# Fitting a minibinder to a hydrophobic patch with a polar rim

The site poses a mixed chemical problem. Its helices present glycine, alanine and larger aliphatic side chains, bordered by polar and charged groups. A binder has to cover the nonpolar surface without stranding those groups away from water or a hydrogen-bonding partner.

The target is a thiamine pyrophosphate enzyme N-terminal TPP-binding domain-containing protein from Chloroflexota, and the sequence shown may be one domain of it.

Target sequence: MTTQGTTEGLTARSMVEHISAQGVTHMVTLPDSETNFMYDNMTESGMEVVPIAREGEAIAIAAGLWIANQKPAVMIQNSGLFESGDALRGLGIGIDLPLVMFIGYRGYTRHGDTPDSAAQFLEPFLHTWGTPYWIIETDAELDRIALAFKKAEETSKPVAVLIGAEYVSV

Starting minibinder, 72 residues: MRKNRKLTPEERARQRRDLRKVLQLVGDASDDLVDAILNNDNAAIADVLAAARTFQNRPEELEIVLRVVAAF

Co-folded model of the target and the binder:
Amino acid sequence: MTTQGTTEGLTARSMVEHISAQGVTHMVTLPDSETNFMYDNMTESGMEVVPIAREGEAIAIAAGLWIANQKPAVMIQNSGLFESGDALRGLGIGIDLPLVMFIGYRGYTRHGDTPDSAAQFLEPFLHTWGTPYWIIETDAELDRIALAFKKAEETSKPVAVLIGAEYVSV
Amino acid sequence: MRKNRKLTPEERARQRRDLRKVLQLVGDASDDLVDAILNNDNAAIADVLAAARTFQNRPEELEIVLRVVAAF
């Protein structure tokens, strides 16, 4: 038996379906176990996965894709966003890049209090750059993805979608 | 992929504007340079990167942007 219909979780398939519905052509992401599960869903949707070796490169690659008239998004962890702060300032904000960034919110889970500063500083970091964001914990919040893309287009600036849960199925 | 579909005039104008914003980070955003880069002029790309190494403290990010654009 699958866990479908018995939990209020976040599923990789539904996440990718909502992202693909926004016309995303390329997902710039660092490979990991959760990205591997989403890889098949993204590929089946027609989205190209652009694997990177260092999360700090993600915003620059996305800027190039956007200039090339593609519709990129970024998927990285909160620690990778901290590494990317100057790129967010110059290439994200500075060139009016309407980029949606999907940020893993490690340390936000229900596994207990953690001293992980990546969780403690993620929202303050986004506030420093004036970057709007939404948090998603379950499939019930996935409609916030469309809100994030609309906000990015309205402001011509990056926005963030924070992934506040582990995926419960593939 | 093989991503070279024909752009509308409006899409081309946006692409040029957006590339100009990136080139302004290194202080040179002439229309001739924008055209050269969008036409995959490798000498123009090399000149921009050389200038970025002189005047910008993060030329590696600019190189990534220009190489991705050139791939299309």
């Amino acid at each position: 038996m699958t866990t479908q219909g018995t939990t209020e979780g976040l599923t990789a398939r539904s996440m990718v379906e909502h992202i693909s519905a926004q016309g995303v052509t390329h997902m710039v992401t660092l490979p990991d176990s959760e990205t591997n599960f989403m890889y098949d869903n993204m590929t089946e949707s027609g989205m190209e996965v652009v694997p990177i070796a260092r999360e700090g490169e993600a915003i620059a690659i996305a800027a190039g894709l956007w200039i090339a008239n593609q519709k990129p998004a970024v998927m990285i962890q909160n620690s990778g966003l901290f590494e990317s702060g100057d790129a967010l300032r110059g290439l994200g904000i500075g060139i009016d890049l309407p980029l949606v960034m999907f940020i893993g919110y490690r340390g936000y889970t229900r596994h207990g209090d953690t001293p992980d500063s990546a969780a403690q500083f993620l929202e303050p970091f986004l506030h420093t750059w004036g970057t709007p964001y939404w948090i998603i914990e379950t499939d019930a919040e996935l409609d916030r993805i469309a809100l994030a893309f609309k906000k990015a287009e309205e402001t011509s600036k990056p926005v963030a979608v924070l992934i506040g849960a582990e995926y419960v199925s593939v | 992929m093989r991503k070279n579909r024909k752009l509308t005039p409006e899409e081309r104008a946006r692409q040029r504007r957006d590339l100009r914003k990136v080139l302004q980070l290194v202080g040179d955003a002439s229309d001739d340079l924008v055209d050269a880069i969008l036409n995959n002029d490798n000498a123009a790309i090399a000149d921009v990167l050389a200038a970025a190494r002189t005047f910008q403290n993060r030329p590696e990010e600019l190189e990534i942007v220009l190489r991705v654009v050139a791939a299309f």

All structures and outcomes here are computed, and none has been confirmed by experiment. Each step alters the baseline, meaning the best design so far. Residues belong to the binder unless marked as the target's.

## Step 1: R14H/Q24D/N57Y

R14, in helix 1, hydrogen-bonds to target N69, while Q24 and loop residue N57 make no lasting contact. Does R14H/Q24D/N57Y improve or worsen predicted binding?

It improves it, and this becomes the baseline. H14 hydrogen-bonds to the backbone of target W66 and rests against target W66, I67 and N69, while Y57 grazes target G90. The histidine's fit may outweigh contacts lost elsewhere, but no substitution is tested alone.

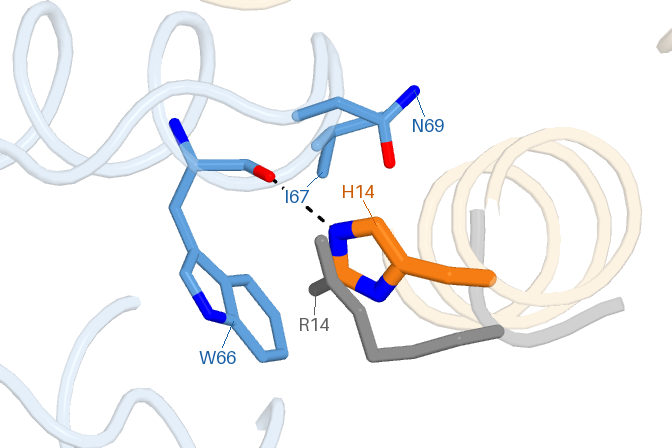
R14H beside target W66, I67 and N69, with the old side chain gray, the new one orange and target residues blue. Here and below, any dashes link polar atoms that lie close in one sampled model; a bond that most other predictions lack is treated as absent in the text.

## Step 2: H14M/Q15T/V65Y

H14 bonds to the backbone of target W66, Q15 touches target I67, and V65 in helix 4 meets target A60 and L91. Is predicted binding worse or better with H14M/Q15T/V65Y?

Far worse, so the baseline stays. T15 gains a backbone hydrogen bond, but M14 loses one. Y65 spreads over target A63, G64, I67 and L91, and K21 loses its contacts with target I95 and D96. The bulky tyrosine may disturb how the helices sit.

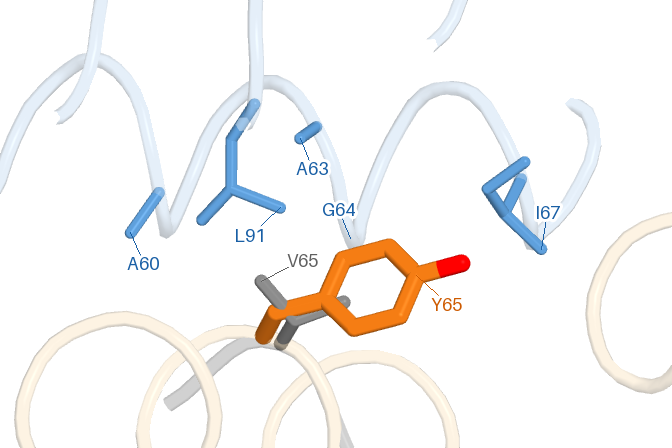
V65Y with target A60, A63, G64, I67 and L91.

## Step 3: Q15M/L19A/F72Y

Q15 and, faintly, L19 touch target I67, while the terminal F72 lies against target L65, A68 and Q70. After Q15M/L19A/F72Y, does predicted binding go down?

Yes, sharply, and the variant is dropped. It has no reliable bound model, so contacts cannot explain the loss.

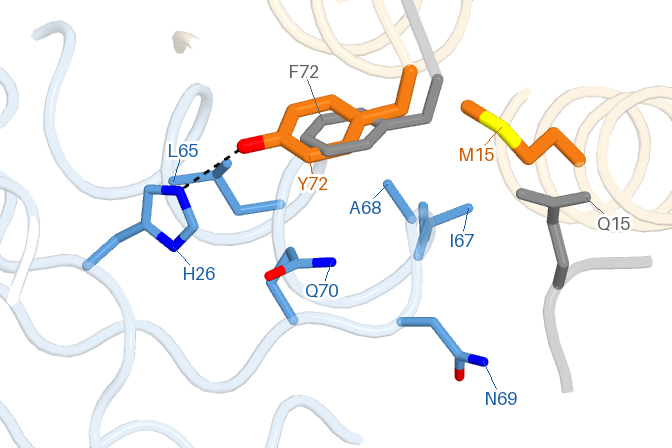
F72Y and Q15M with target L65, I67, A68 and Q70.

## Step 4: Q15F/D18L/F72Q

In helix 1, Q15 contacts target I67 and D18 contacts target W66. F72 covers target L65, A68 and Q70. Would Q15F/D18L/F72Q help or hurt the modelled interaction?

It would hurt, and the baseline stands. L18 reaches target I67 and I95, but the binder shifts, and E11 and H14 lose their hydrogen bonds to target N69 and W66. The new contacts apparently fail to repay that loss.

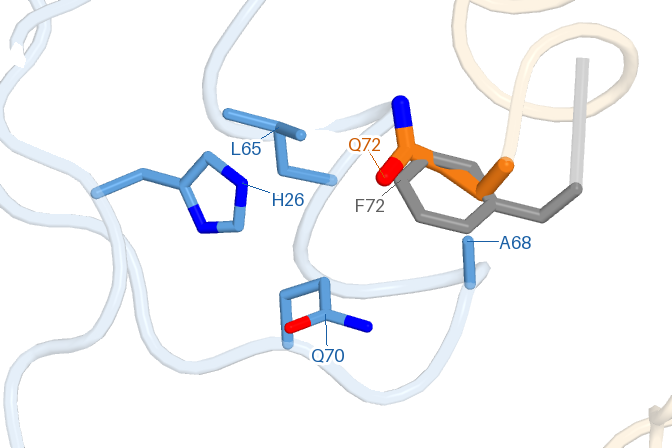
F72Q with target H26, L65, A68 and Q70.

## Step 5: L19F/K21E/V68A

L19 grazes target I67, K21 lies on target I95 and forms a salt bridge with target D96, and V68 in helix 4 covers target G64 and L65. Does L19F/K21E/V68A improve or worsen predicted binding?

It worsens it greatly and is discarded, with no dependable placement of the binder. Plausibly, E21 repels target D96 and A68 leaves nonpolar surface uncovered.

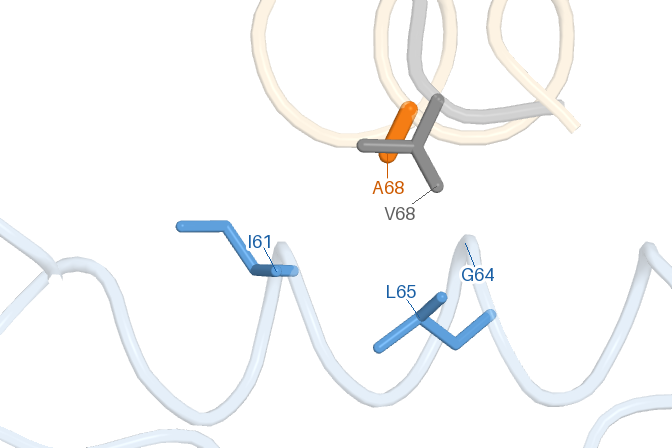
V68A with target I61, G64 and L65.

## Step 6: L25P/R58I/F72N

L25 in helix 1 brushes target L91, loop residue R58 pairs with target D86, and F72 contacts target L65, A68 and Q70. Is predicted binding worse or better with L25P/R58I/F72N?

Neither; it is about the same, and the baseline remains. P25 has no lasting contact, I58 touches target D86 without a salt bridge, and N72 only skims the surface. This suggests that both the R58 charge and the F72 ring are dispensable.

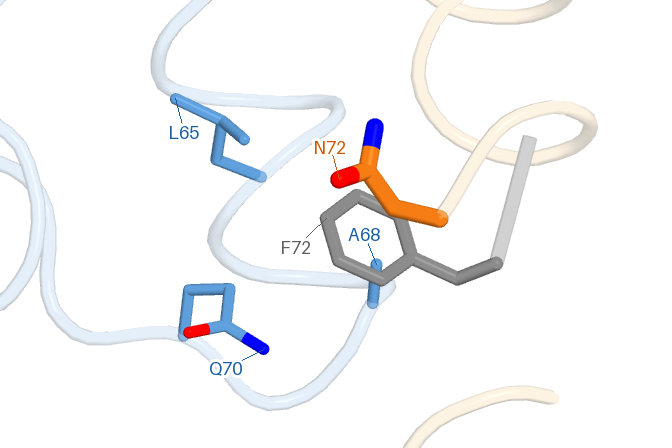
F72N with target L65, A68 and Q70.

## Step 7: E11L/E60G

E11 in helix 1 touches target N69 and hydrogen-bonds to it through its own backbone. E60 in helix 4 has no stable target partner. Does predicted binding fall after E11L/E60G?

Yes, steeply, so neither is kept. L11 still touches target N69, but its hydrogen bond is gone, as is the one from H14 to target W66. Loosening this polar cluster may be costly, and glycine may also destabilize helix 4.

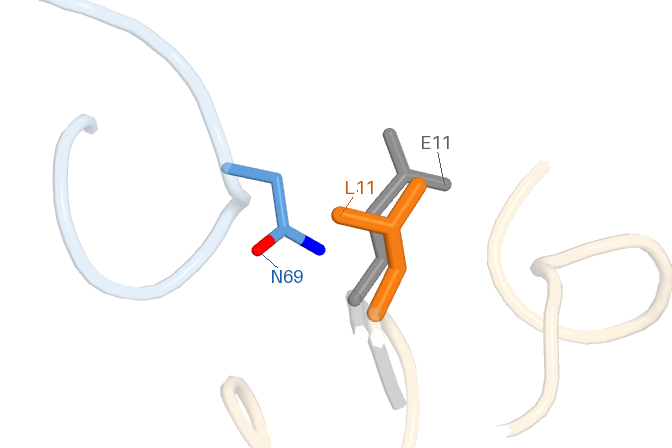
E11L with target N69.

## Step 8: L19R/K21S/R58V

L19 brushes target I67, K21 engages target I95 and D96, and R58 pairs with target D86. Would L19R/K21S/R58V help or hurt the modelled interaction?

It would hurt badly, and the baseline holds. No convincing complex emerges. Neither salt bridge can form, and step 6 makes the one from K21 the likelier of the two to matter.

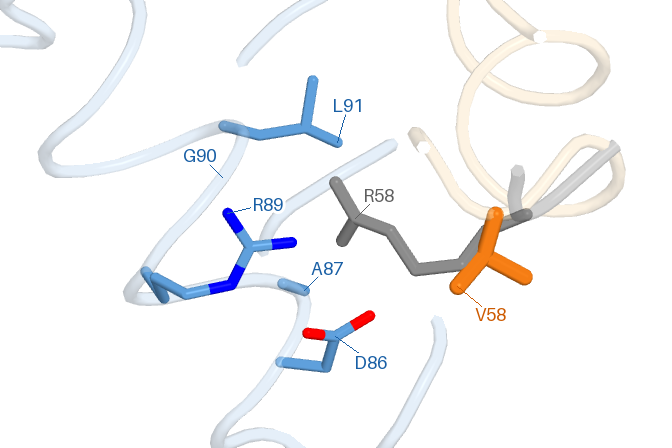
R58V with target D86, A87, R89, G90 and L91.

## Step 9: D18P/E61R/F72L

D18 touches target W66, E61 in helix 4 skims target G56, A60, A87 and L91, and F72 meets target L65, A68 and Q70. Does D18P/E61R/F72L improve or worsen predicted binding?

It worsens it and is set aside. R61 gains a salt bridge with target D86, but L72 keeps only target A68, and H14 loses target I67. Proline lacks a backbone NH and may distort helix 1.

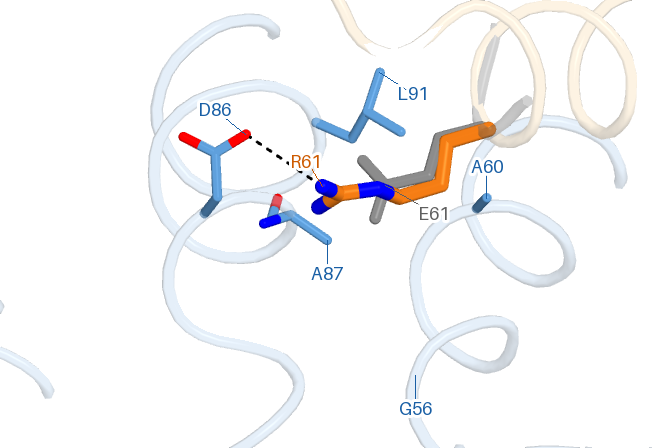
E61R with target G56, A60, D86, A87 and L91.

## Step 10: K21I/V69F

K21 contacts target I95 and D96, and V69 in helix 4 sits against target G64 and I67. Is predicted binding worse or better with K21I/V69F?

Far worse, and the pair is dropped. The binder's position is uncertain, but isoleucine cannot form the salt bridge, and phenylalanine may be too large where a target glycine lets the helices approach closely.

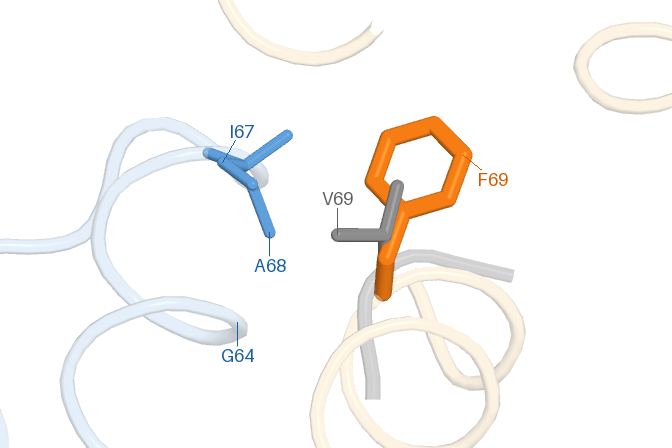
V69F with target G64, I67 and A68.

## Step 11: L7N/R58F

Loop residue L7 grazes target N69, and R58 pairs with target D86. After L7N/R58F, does predicted binding go down?

Yes, and the baseline stays. N7 hydrogen-bonds to target N69, and F58 trades the salt bridge for contact with target L91. Since step 6 tolerates losing that bridge, the contacts do not readily explain the decline.

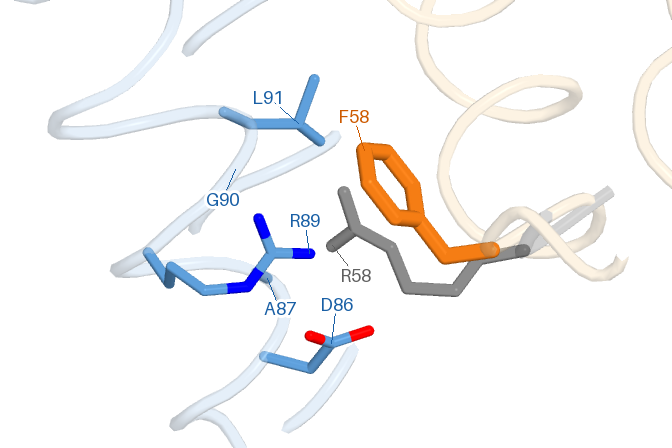
R58F with target D86, A87, R89, G90 and L91.

## Step 12: R58G/E61V/V68K

R58 pairs with target D86, E61 lightly touches the patch around target A60, and V68 covers target G64 and L65. Would R58G/E61V/V68K help or hurt the modelled interaction?

It would hurt severely, and nothing is carried forward. There is no trustworthy bound structure, although burying the K68 charge against nonpolar surface is a plausible cause.

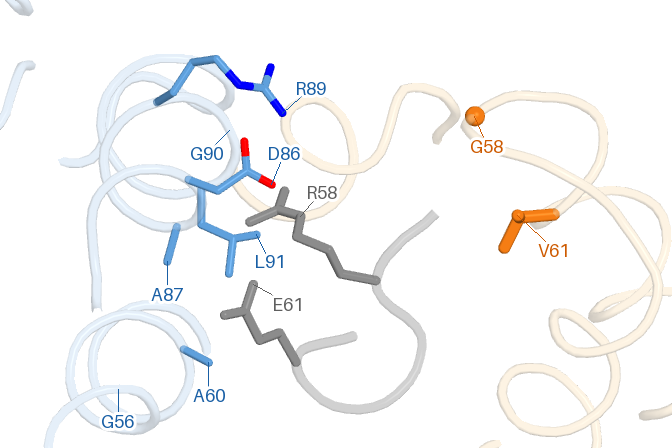
E61V and R58G, laid onto the earlier design's pose, with target A60, D86, A87 and L91.

## Step 13: E60V/V68S

E60 makes no lasting contact, whereas V68 rests on target G64 and L65. Does E60V/V68S improve or worsen predicted binding?

It worsens it greatly, leaving the baseline in place. V60 finds no partner, S68 retains only target G64, and F72 loses target A68 and Q70. Serine is probably too small and polar here, though losing E60, as in step 7, may contribute.

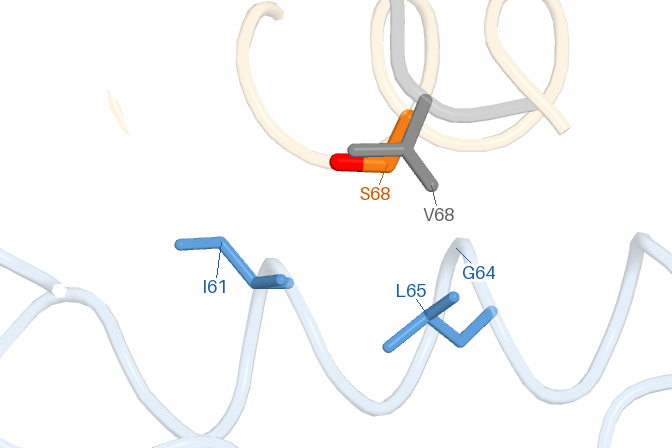
V68S with target I61, G64 and L65.

## Step 14: K21Y/R58Y/I64E

K21 and R58 form salt bridges with target D96 and D86, and I64 in helix 4 lies on target E57, A60 and I61. Is predicted binding worse or better with K21Y/R58Y/I64E?

Far worse, and the variant is discarded without a reliable placement. Besides removing both bridges, it would probably put a carboxylate on nonpolar surface near the like charge of target E57.

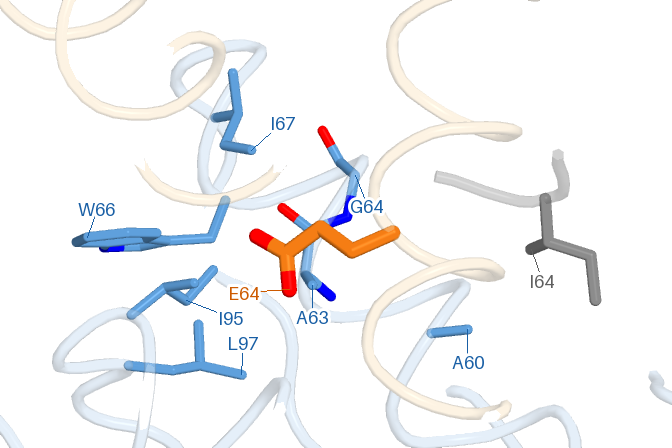
I64E, laid onto the earlier design's pose, with target A60, A63, G64 and I67.

## Step 15: H14R/D18K/Q56G

H14 bonds to the backbone of target W66, D18 touches that same residue, and loop residue Q56 has no stable contact. Does predicted binding fall after H14R/D18K/Q56G?

No, it rises greatly, giving a new baseline. The restored R14 only brushes target N69. K18 takes over the backbone bond to target W66, adds a hydrogen bond to target N69 and lies along target W66 and I67. Lysine's long nonpolar stem and donor tip seem well suited to this rim, though its effect is not isolated.

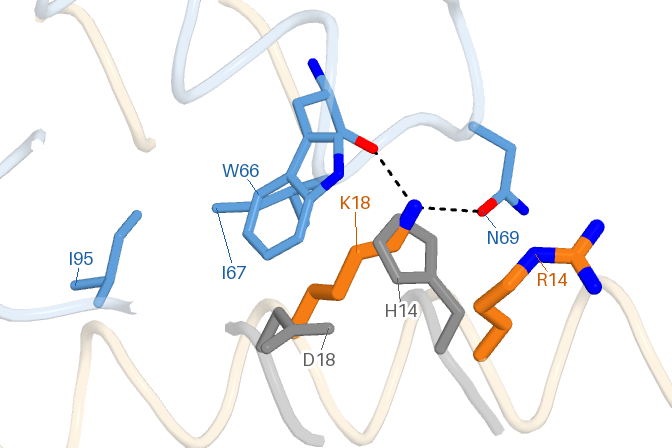
D18K and H14R with target W66, I67, N69 and I95.

## Step 16: Q15N/K18I/K21Y

Q15 touches target I67, K18 bonds to target W66 and N69, and K21 engages target I95 and D96. Would Q15N/K18I/K21Y help or hurt the modelled interaction?

It would hurt greatly, so the baseline holds. No dependable complex is predicted, perhaps because helix 1 loses both lysine amino groups that tie it to the rim.

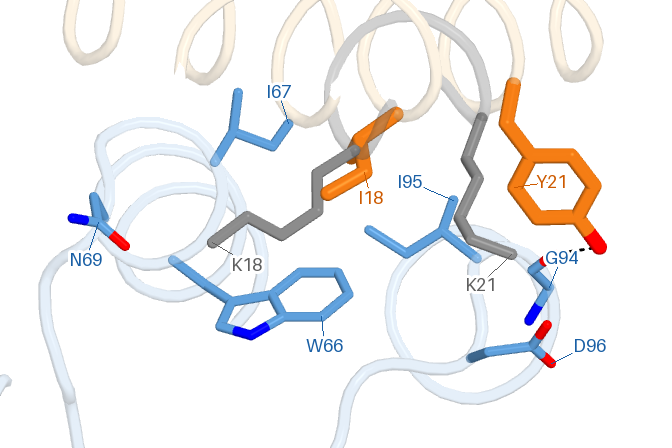
K18I and K21Y with target W66, I67, N69, I95 and D96.

## Step 17: R58S/E61D

R58 now only grazes target D86, and E61 skims target G56, A60, A87 and L91. Does R58S/E61D improve or worsen predicted binding?

It improves it, and both join the baseline. S58 still brushes target D86, and Y57 settles onto target G90. Shorter side chains may let the loop fit more closely. However, D61 sits near the like charge of target D86, so the contacts explain the gain only partly.

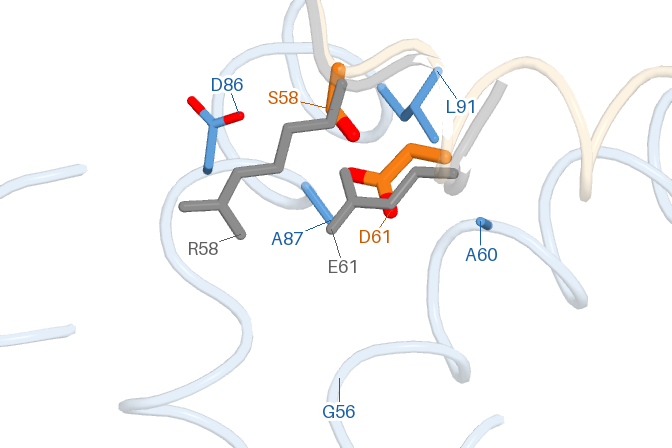
E61D and R58S with target G56, A60, D86, A87 and L91.

## Step 18: Q15M/N42D/F72T

Q15 touches target I67, N42 in helix 3 has no lasting contact, and F72 covers target L65, A68 and Q70. Is predicted binding worse or better with Q15M/N42D/F72T?

Neither; it stays about level, and the baseline is retained. M15 and T72 both contact target A68, and V68 gains target I61. Again, the terminal ring appears replaceable.

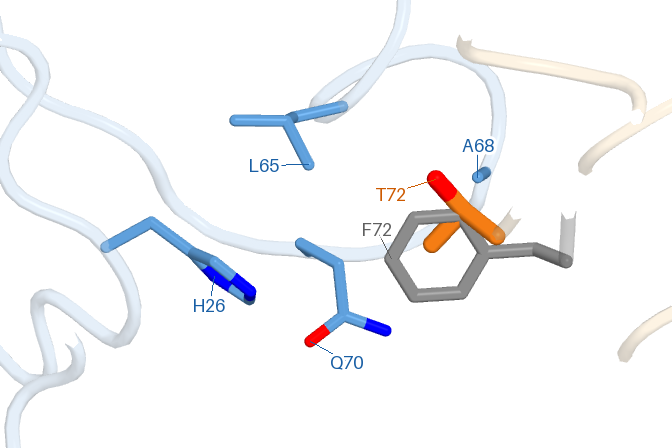
F72T with target H26, L65, A68 and Q70.

## What this target wants from a binder

The best design comes from step 17 and carries D18K/Q24D/Q56G/N57Y/R58S/E61D. It is predicted to bind far better than the start, with a confidently modelled interface.

Final sequence: MRKNRKLTPEERARQRRKLRKVLDLVGDASDDLVDAILNNDNAAIADVLAAARTFGYSPEDLEIVLRVVAAF

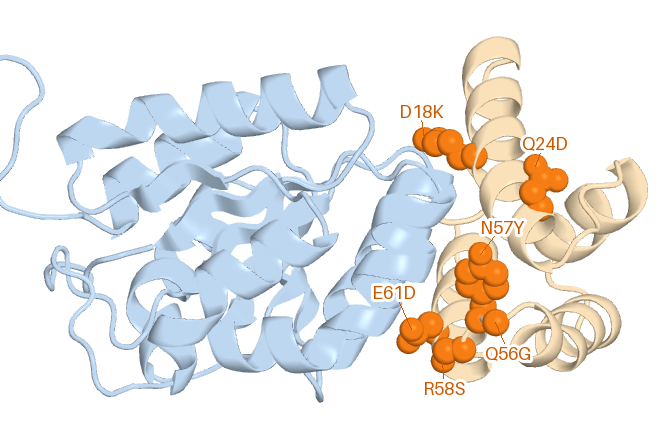
The final complex, with the target pale blue, the binder pale orange and side chains that differ from the start as orange spheres.

The predictions favor compact aliphatic side chains on helix 4, where I64, V65, V68 and V69 cover the surface around target A60 and G64. On helix 1, they favor long, positively charged donors: K18 for target W66 and N69, and K21 for target I95 and D96. Nearby, V22 and L25 add nonpolar contact, and the E11 backbone bonds to target N69.

Near target D86, R89 and G90, the favored combination is Y57 with short residues at 56, 58 and 61. Position 72 can accept small polar side chains despite the phenylalanine's broad contact.

The predictions disfavor replacing K21, putting aromatic bulk at 65 or 69, introducing charge at 64 or 68, and shrinking V68. Because every step combines substitutions, these preferences are inferences, best supported at 21 and 68, where each of several replacements accompanies a large predicted loss.